# Nanobody mutations against a T5orf172 domain-containing protein

The target is a T5orf172 domain-containing protein from Pseudomonadota, possibly a single domain of it: MTVVYVLTNQAMPGLIKIGRTADTIENRMRQLDTTGLPLPFECFYAAEVQTPDRVERALHEAFDDHRVRRNREFFSLSPDKAKAIIKLLELREVTPGADVITEIGDQEALNQARRRRSHFRFSMLNISPGSELVSVFDDNITASVKDDRWIIFRGEEDSLSNSALTIAHEKGRMWPSVAGPSYWKYEGKTLEQLRQASVSSGDEE

Starting nanobody (VHH), numbered sequentially along the chain: QVQLVESGGGLVQAGGSLRLSCAASGFPDPVNATYWYRQAPGKEREWVAAIIIPGGNIEYADSVKGRFTISRDNAKNTVYLQMNSLKPEDTAVYYCYVLDDGHYWGQGTQVTVSA

Structure prediction before any mutation:
Amino acid sequence: MTVVYVLTNQAMPGLIKIGRTADTIENRMRQLDTTGLPLPFECFYAAEVQTPDRVERALHEAFDDHRVRRNREFFSLSPDKAKAIIKLLELREVTPGADVITEIGDQEALNQARRRRSHFRFSMLNISPGSELVSVFDDNITASVKDDRWIIFRGEEDSLSNSALTIAHEKGRMWPSVAGPSYWKYEGKTLEQLRQASVSSGDEE
Amino acid sequence: QVQLVESGGGLVQAGGSLRLSCAASGFPDPVNATYWYRQAPGKEREWVAAIIIPGGNIEYADSVKGRFTISRDNAKNTVYLQMNSLKPEDTAVYYCYVLDDGHYWGQGTQVTVSA
């Protein structure tokens, strides 16, 4: 199974990495953490494609004028341009944090890679402080909304992502991180489902 | 054998100036992407400035914009960081980083800005 990916690094602004891997994208990103850079690489976009060698080669040829060094995978290019091409050719998006995140230690970096513009806020959905949330993992596990970004989970302030990760670990899923809005429900739907429905109505550009 | 050598660090009073150099040798072609980083004692290494030849991109961290200027002498394969209006919080070891066929770091040069 081979993936084509676009990576960014906040400590290396102006450059993107366009590559492919037969390994998981998570393992590939761990290999790159040895570069000595002060922040990890983020996966901006990754997808399974039918012909990964051809897709990668085509991307490299199309953006060759932006390549930093011949036969290398770094480009002075907006990551959105590479993503646009991959979306036309993809079988399935596999960007870490879209569904399940493993092996990545920086939840903020992963969330930025998956989200183009918006951070989740309860006010986007008119969800008031004190509202009850129910875990996707277990209907008996609940939390309450504290404010626009934070919850009370088991008597303590926590984030949607960290609290969901705690529950996942208790259920035997040793994930390094999660996208919290996908694992908490409000009135029977995940917060992510509710946000996507709101964005589809044209609330934000 | 590839090598990056930083120079030009030293002790300077607040408001003063220094010019750092990063000389790249042993690369088969002139380097195209050079970054300056700095690391203060007990802190993480942070990005400061970049010069990227494809596309003509020069970028600065917000903390140094308007005070620092990155430039390149192609004939010497050397990148410079002109640091003006220095502040005590600019005190750090400054590292040159080059992205080529791999990731290359210099050994660093100390900059100390006294109050």
């Amino acid at each position: 199974m081979t993936v084509v990916y676009v990576l960014t690094n906040q400590a290396m602004p102006g450059l993107i990495k366009i590559g492919r891997t037969a390994d998981t994208i998570e393992n590939r990103m761990r290999q790159l953490d040895t570069t000595g850079l002060p922040l990890p690489f983020e996966c901006f976009y990754a997808a399974e494609v039918q012909t990964p060698d051809r897709v990668e080669r085509a991307l490299h040829e199309a953006f060759d004028d932006h390549r930093v060094r011949r036969n290398r995978e770094f480009f002075s290019l907006s990551p959105d341009k590479a993503k646009a091409i991959i979306k036309l050719l993809e079988l399935r998006e596999v960007t870490p944090g879209a569904d399940v995140i493993t092996e990545i230690g920086d939840q903020e970096a992963l969330n930025q890679a998956r989200r183009r513009r918006s951070h989740f806020r309860f006010s986007m959905l008119n969800i008031s402080p004190g509202s009850e949330l129910v875990s996707v993992f277990d209907d008996n596990i609940t939390a309450s909304v504290k404010d626009d970004r934070w919850i009370i989970f088991r008597g303590e302030e926590d984030s949607l992502s960290n609290s969901a990760l705690t529950i996942a670990h208790e259920k035997g899923r040793m994930w390094p991180s999660v996208a919290g809005p996908s694992y908490w429900k409000y009135e029977g739907k995940t917060l992510e489902q509710l946000r996507q429905a709101s964005v589809s109505s044209g609330d934000e550009e | 054998q590839v090598q990056l050598v930083e120079s030009g660090g030293g002790l300077v009073q607040a408001g003063g100036s220094l010019r750092l150099s990063c000389a790249a040798s042993g690369f088969p072609d002139p380097v195209n992407a050079t970054y300056w980083y700095r690391q203060a004692p007990g802190k993480e290494r942070e990005w400061v400035a970049a010069i990227i030849i494809p596309g003509g991109n020069i970028e600065y961290a917000d903390s140094v914009k308007g005070r620092f200027t990155i430039s390149r002498d192609n004939a010497k394969n050397t990148v410079y960081l002109q640091m003006n209006s220095l502040k005590p919080e600019d005190t750090a070891v400054y590292y040159c980083y080059v992205l080529d066929d791999g990731h290359y770091w210099g050994q660093g040069t100390q900059v100390t800005v006294s109050a």

All structures and outcomes are computational, so each verdict rests on a prediction, not an assay.

## Trial 1: L99F

L99F is predicted to diminish binding sharply relative to the parent sequence, the best design so far, which is retained. Binder L99, in CDR3, rests against F74 on a target strand. The variant has no reliable pose, so its contacts are unknown, but a rigid phenyl ring may not fit where leucine does.

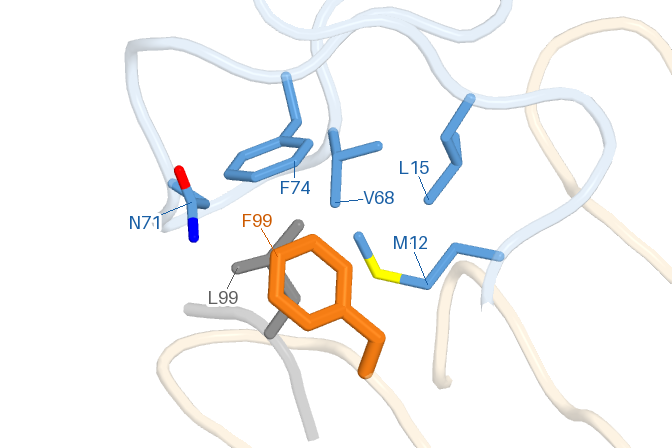
L99F near target M12, L15 and F74, with the old side chain gray, the new one orange and target residues blue. In every panel, a dashed line is a polar contact in that particular model; the text counts only contacts that most of the models share.

## Trial 2: I52T, Y97L

Together, I52T and Y97L score far below the parent sequence and are discarded. Binder I52 (CDR2) lies against target G14 and L15, and binder Y97 (CDR3) against target M12 and L37. The variant's placement is uncertain. Both mutations shrink a side chain at a largely nonpolar contact, and either could account for the loss.

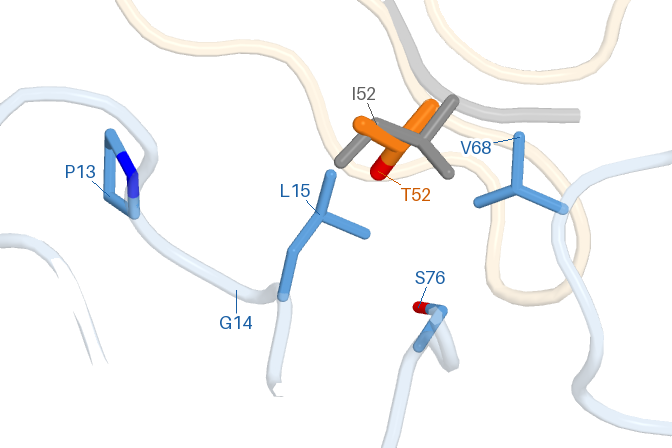
I52T with target G14 and L15.

## Trial 3: L99Q

L99Q is predicted to diminish binding greatly, and leucine stays. No dependable pose emerges. Glutamine is close to leucine in size but ends in a polar amide, probably a poor partner for the ring of target F74.

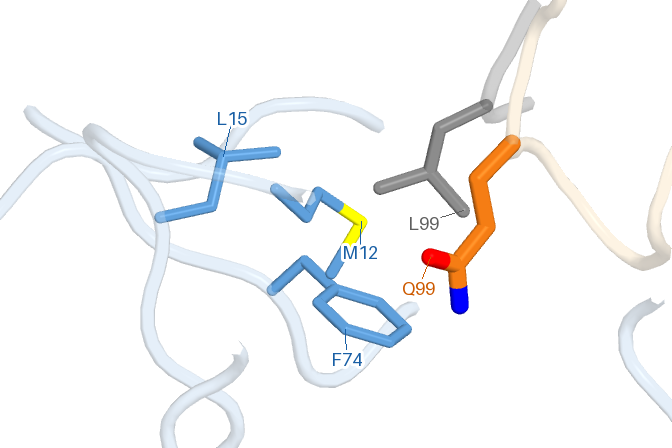
L99Q overlaid on the parent pose, near target M12, L15 and F74.

## Trial 4: N57Q, L99H

The N57Q, L99H variant scores far below the parent sequence and is dropped. Binder N57 (CDR2) hydrogen-bonds to target S76, a bond that a longer amide might miss, while histidine brings a polar ring to the contact with target F74. The pose is unresolved. The other mutations at binder position 99 make L99H a suspect, though it is not tested alone.

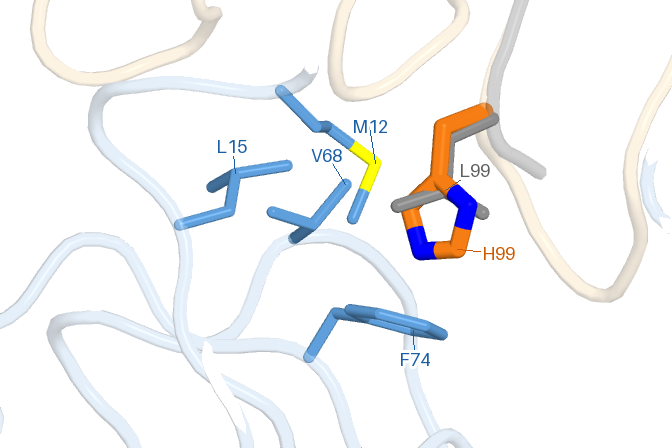
L99H superposed on the parent pose, with target L15, V68 and F74.

## Trial 5: N32D, I53G, H103F

Combining N32D, I53G and H103F is predicted to diminish binding, so none is kept. Binder N32 (CDR1) touches target V68, binder H103 (CDR3) meets target T35 and F74, and binder I53 (CDR2) has no stable target contact. The variant cannot be placed reliably. Glycine might loosen CDR2, or phenylalanine might fit less well than histidine, but the effects cannot be separated.

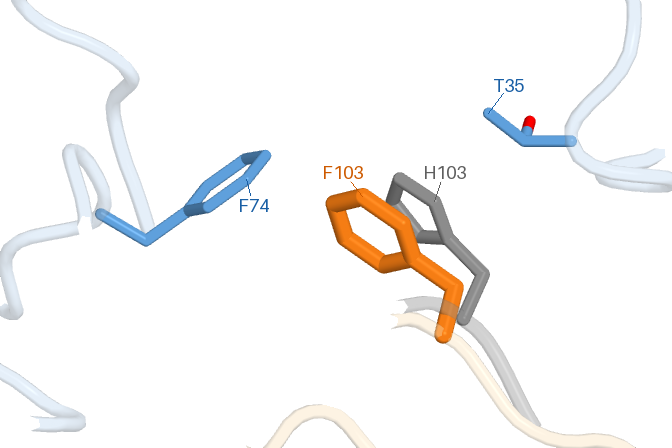
H103F laid onto the parent pose, beside target T35 and F74.

## Trial 6: Y35W, P54Y, N57Y

With Y35W, P54Y and N57Y, the design scores far below the parent sequence, which stands. Binder Y35 (CDR1) sits against target M12, P13 and L15 and hydrogen-bonds to the P13 backbone. Binder P54 (CDR2) contacts target H66 and R67, and both its backbone and binder N57 hydrogen-bond to target S76. No trustworthy pose results. The larger side chains may crowd the interface, and removing proline may alter the shape of CDR2.

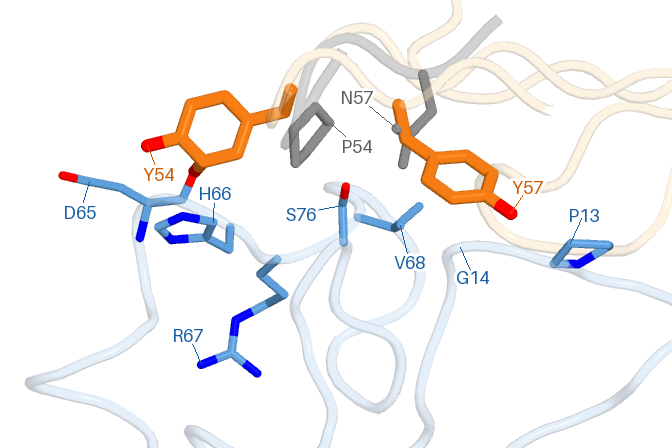
P54Y and N57Y with target P13, G14, H66, R67 and S76.

## Trial 7: D29Y, N57R, L99I

D29Y, N57R and L99I are jointly predicted to diminish binding and are set aside. Binder D29 (CDR1) has no lasting target contact, while the other mutations alter the partners of target S76 and F74. Isoleucine keeps leucine's hydrophobicity but branches nearer the backbone, and arginine is much longer than asparagine. With the pose uncertain, no single cause can be assigned.

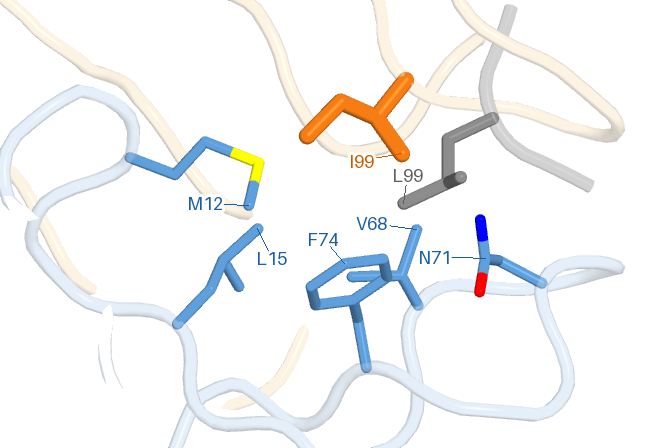
L99I among target M12, L15, V68 and F74.

## Trial 8: D29W

D29W scores below the parent sequence and is not adopted. The parent's contacts do not explain this, since binder D29 holds no target residue consistently and the variant's position is unclear. A bulky aromatic side chain may disturb CDR1 or suit the nearby target R69 poorly.

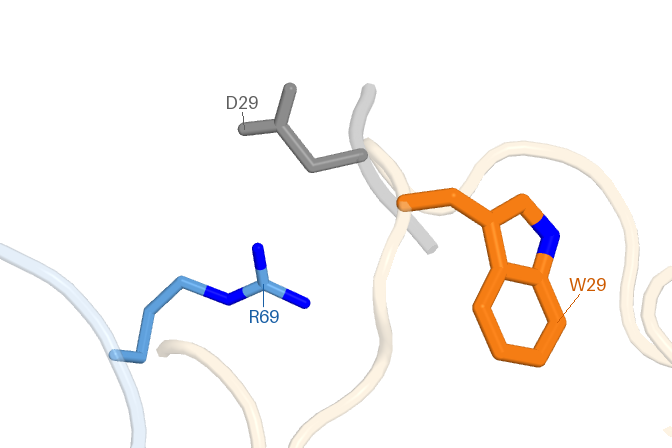
D29W overlaid on the parent pose, near target R69.

## Trial 9: L99Y

For L99Y, the prediction is greatly diminished binding, and the parent sequence is unchanged. The model again settles on no clear pose. Phenylalanine, glutamine and tyrosine each score far below leucine as single mutations, suggesting that the site at target F74 selects for both aliphatic character and shape.

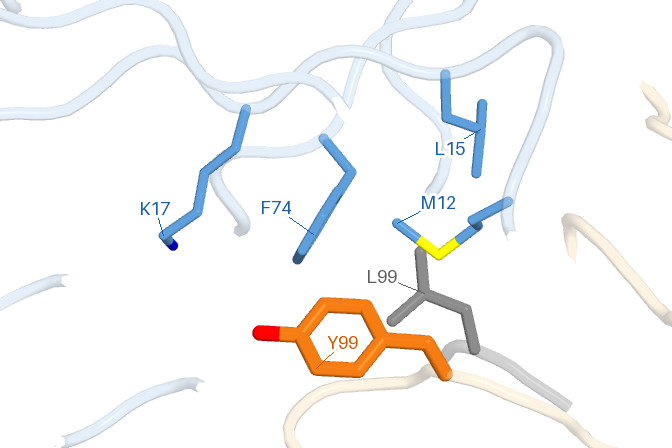
L99Y superposed on the parent pose, with target M12, L15, K17 and F74.

## Trial 10: A33V

A33V is predicted to boost binding, and the variant becomes the parent sequence. Binder V33 (CDR1) keeps alanine's contact with target V68, and its added methyl groups probably fill that nonpolar site better.

Contacts also shift elsewhere. Binder D100 gains a backbone hydrogen bond to target N71, binder Y97 trades target L37 for P38, and the contact with target G36 passes from binder W105 to H103. The gain may therefore partly reflect a reseating of CDR3.

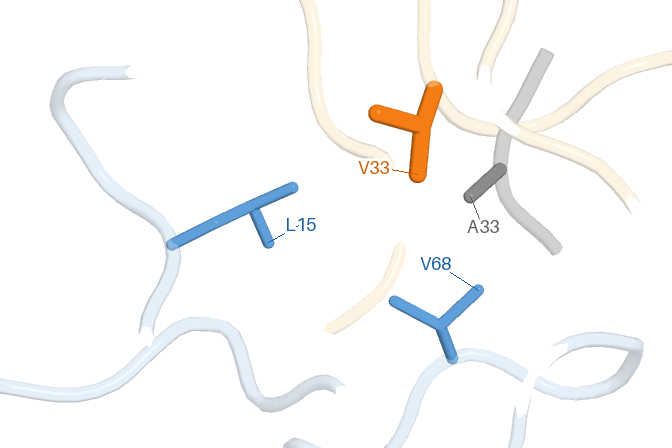
A33V with target L15 and V68.

## Trial 11: D29N, N32D

The D29N, N32D variant scores above the parent sequence and replaces it. In the V33 parent, binder D29 forms a salt bridge with target R69, which binder N32 only grazes. Afterward, N29 still lies against R69, but D32 supplies the salt bridge. Elsewhere, binder Y97 returns from target P38 to L37, and binder H103 leaves target G36.

Net charge is unchanged, so the carboxylate may simply be better placed, although neither mutation is isolated. N32D also appears in the lower-scoring trial 5, with different companions and a different parent.

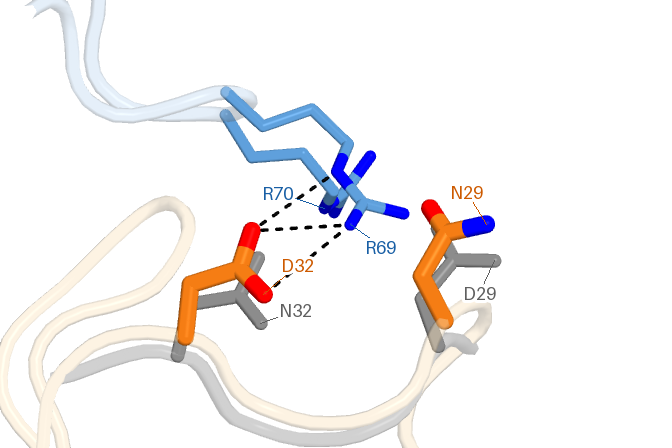
D29N and N32D beside target R69 and R70.

## Trial 12: Y35W, Y97N, D101F

Y35W, Y97N and D101F together are predicted to diminish binding severely and are not carried forward. In the parent, binder Y35 hydrogen-bonds to the backbone of target M12 and P13, binder Y97 covers target M12 and L37, and binder D101 (CDR3) forms a salt bridge with target R70. The variant's pose is unreliable. Loss of the Y35 hydroxyl, the Y97 ring or the D101 charge could each contribute.

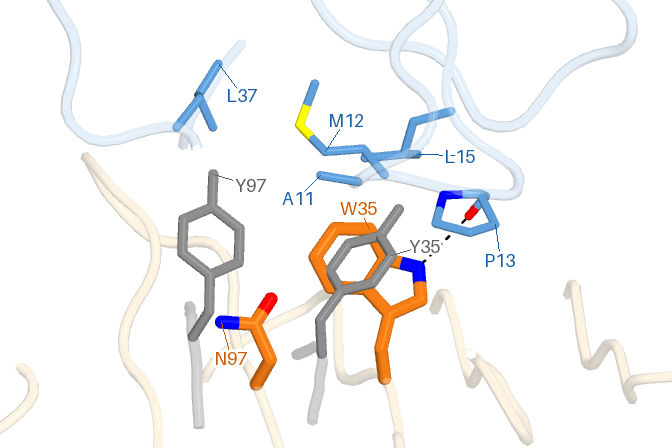
Y35W and Y97N with target M12, P13, L15 and L37.

## Trial 13: D32W, I52K, G55H

A variant carrying D32W, I52K and G55H scores far below the parent sequence and is discarded. Tryptophan cannot keep the salt bridge from binder D32 to target R69, and lysine brings a charge to the nonpolar contact with target G14 and L15. Histidine adds bulk where binder G55 (CDR2) just brushes target D65, H66 and S76. These explanations remain tentative without a credible pose.

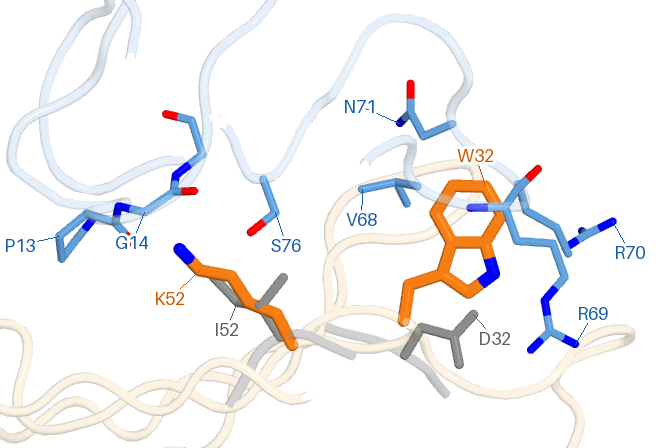
I52K and D32W laid onto the parent pose, with target G14, L15 and R69.

## Trial 14: D32Q

D32Q scores about level with the parent sequence, so aspartate is retained. Binder Q32 gives up the salt bridge with target R69 but lies along that residue and hydrogen-bonds to its backbone. The new contacts apparently compensate, suggesting that this position does not strictly need a charge.

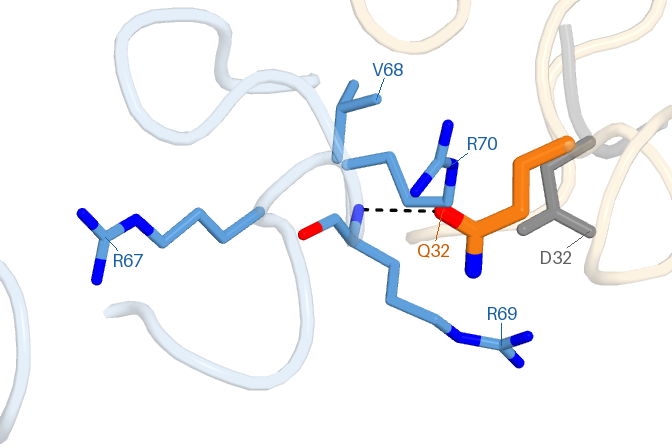
D32Q with target V68, R69 and R70.

## Trial 15: N29E, I53V, N57Y

The combination of N29E, I53V and N57Y is predicted to boost binding and becomes the parent sequence. Binder N29 touches target R69, whereas the longer, acidic E29 forms a salt bridge with it and also reaches target R70. Binder N57 by now only skims target G14 and S76, while Y57 lies against target P13 and G14, a plausible surface for a flat ring. Binder position 53 has no persistent target contact before or after.

Elsewhere, binder D32 gains a hydrogen bond to the target R69 backbone, binder V33 reaches target L15, and binder P54 reaches target V68. Binder D101 loses its close packing with target R70 but keeps the salt bridge. No mutation can be credited alone, though the result suggests that N57Y is not what costs trial 6.

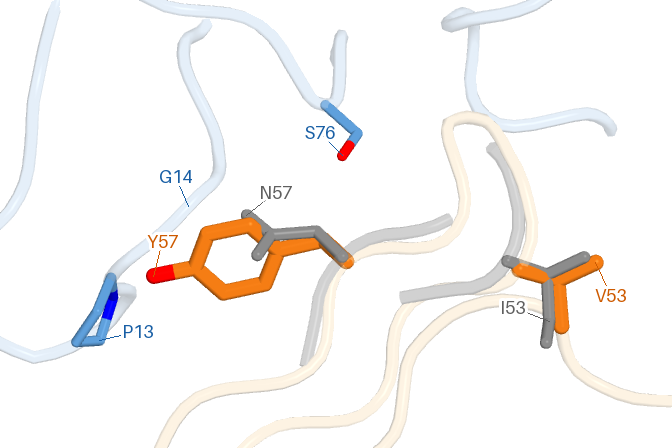
N57Y and I53V near target P13, G14 and S76, with the old binder laid onto the new pose.

## Trial 16: I52F, G55Y, D101E

I52F, G55Y and D101E collectively score far below the parent sequence, which is kept. Aromatic rings replace binder I52, against target G14 and L15, and binder G55, at the edge of target D65, H66 and S76. Glutamate preserves the charge that binder D101 offers target R70 but extends its reach. Crowding around CDR2 is plausible, but there is no firm pose to confirm it.

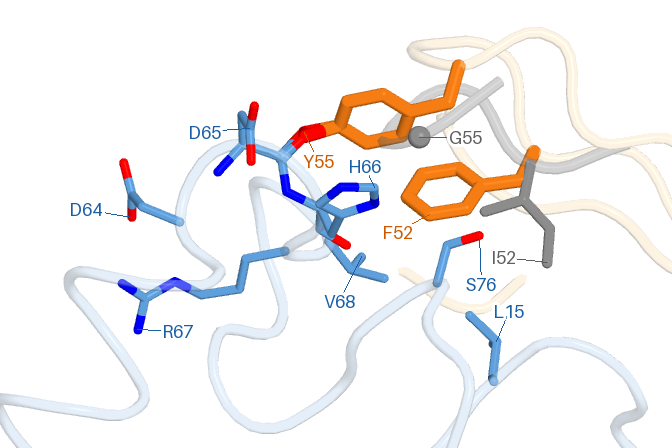
I52F and G55Y with target L15, D65, H66 and S76.

## Final design

The best design comes from trial 15 and carries D29E, N32D, A33V, I53V and N57Y relative to the start. It scores far above the starting nanobody, and its interface is predicted with confidence.

Final sequence: QVQLVESGGGLVQAGGSLRLSCAASGFPEPVDVTYWYRQAPGKEREWVAAIIVPGGYIEYADSVKGRFTISRDNAKNTVYLQMNSLKPEDTAVYYCYVLDDGHYWGQGTQVTVSA

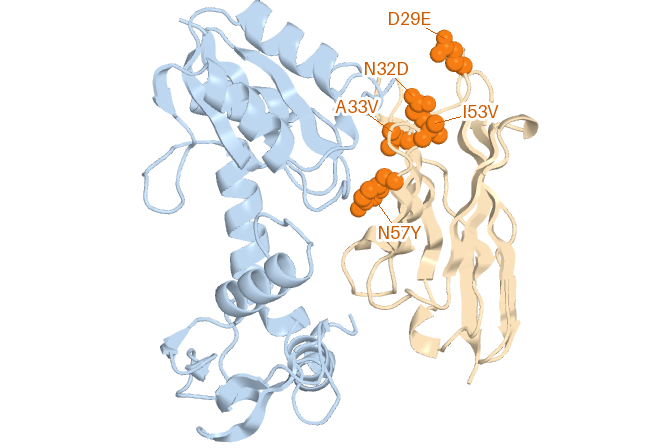
The final complex, with the target pale blue, the binder pale orange and side chains that differ from the start as orange spheres.

## What the predictions favor

The predictions favor close nonpolar packing on target M12, P13, G14, L15, V68 and F74. On the binder, this means leucine at 99, valine over alanine at 33, isoleucine at 52, and tyrosines at 35, 57 and 97. Binder Y35 and framework Y37 add hydrogen bonds to the target backbone from A11 to P13, while binder P54 meets target H66 to V68 and S76. Framework W47 and W105 cover target P13 and P38, respectively.

The target loop bearing R69 and R70 favors acidic or polar partners. Binder E29 and D32 pair with R69, and binder D100 and D101 with R70. Glutamine serves about as well as aspartate at binder position 32.

The clearest changes to avoid are aromatic or polar replacements for binder L99 and tryptophan at binder position 29. Replacing binder Y35, I52, P54, G55, Y97, D101 or H103 also accompanies lower scores, but only in combination with other mutations, so those cautions are less certain.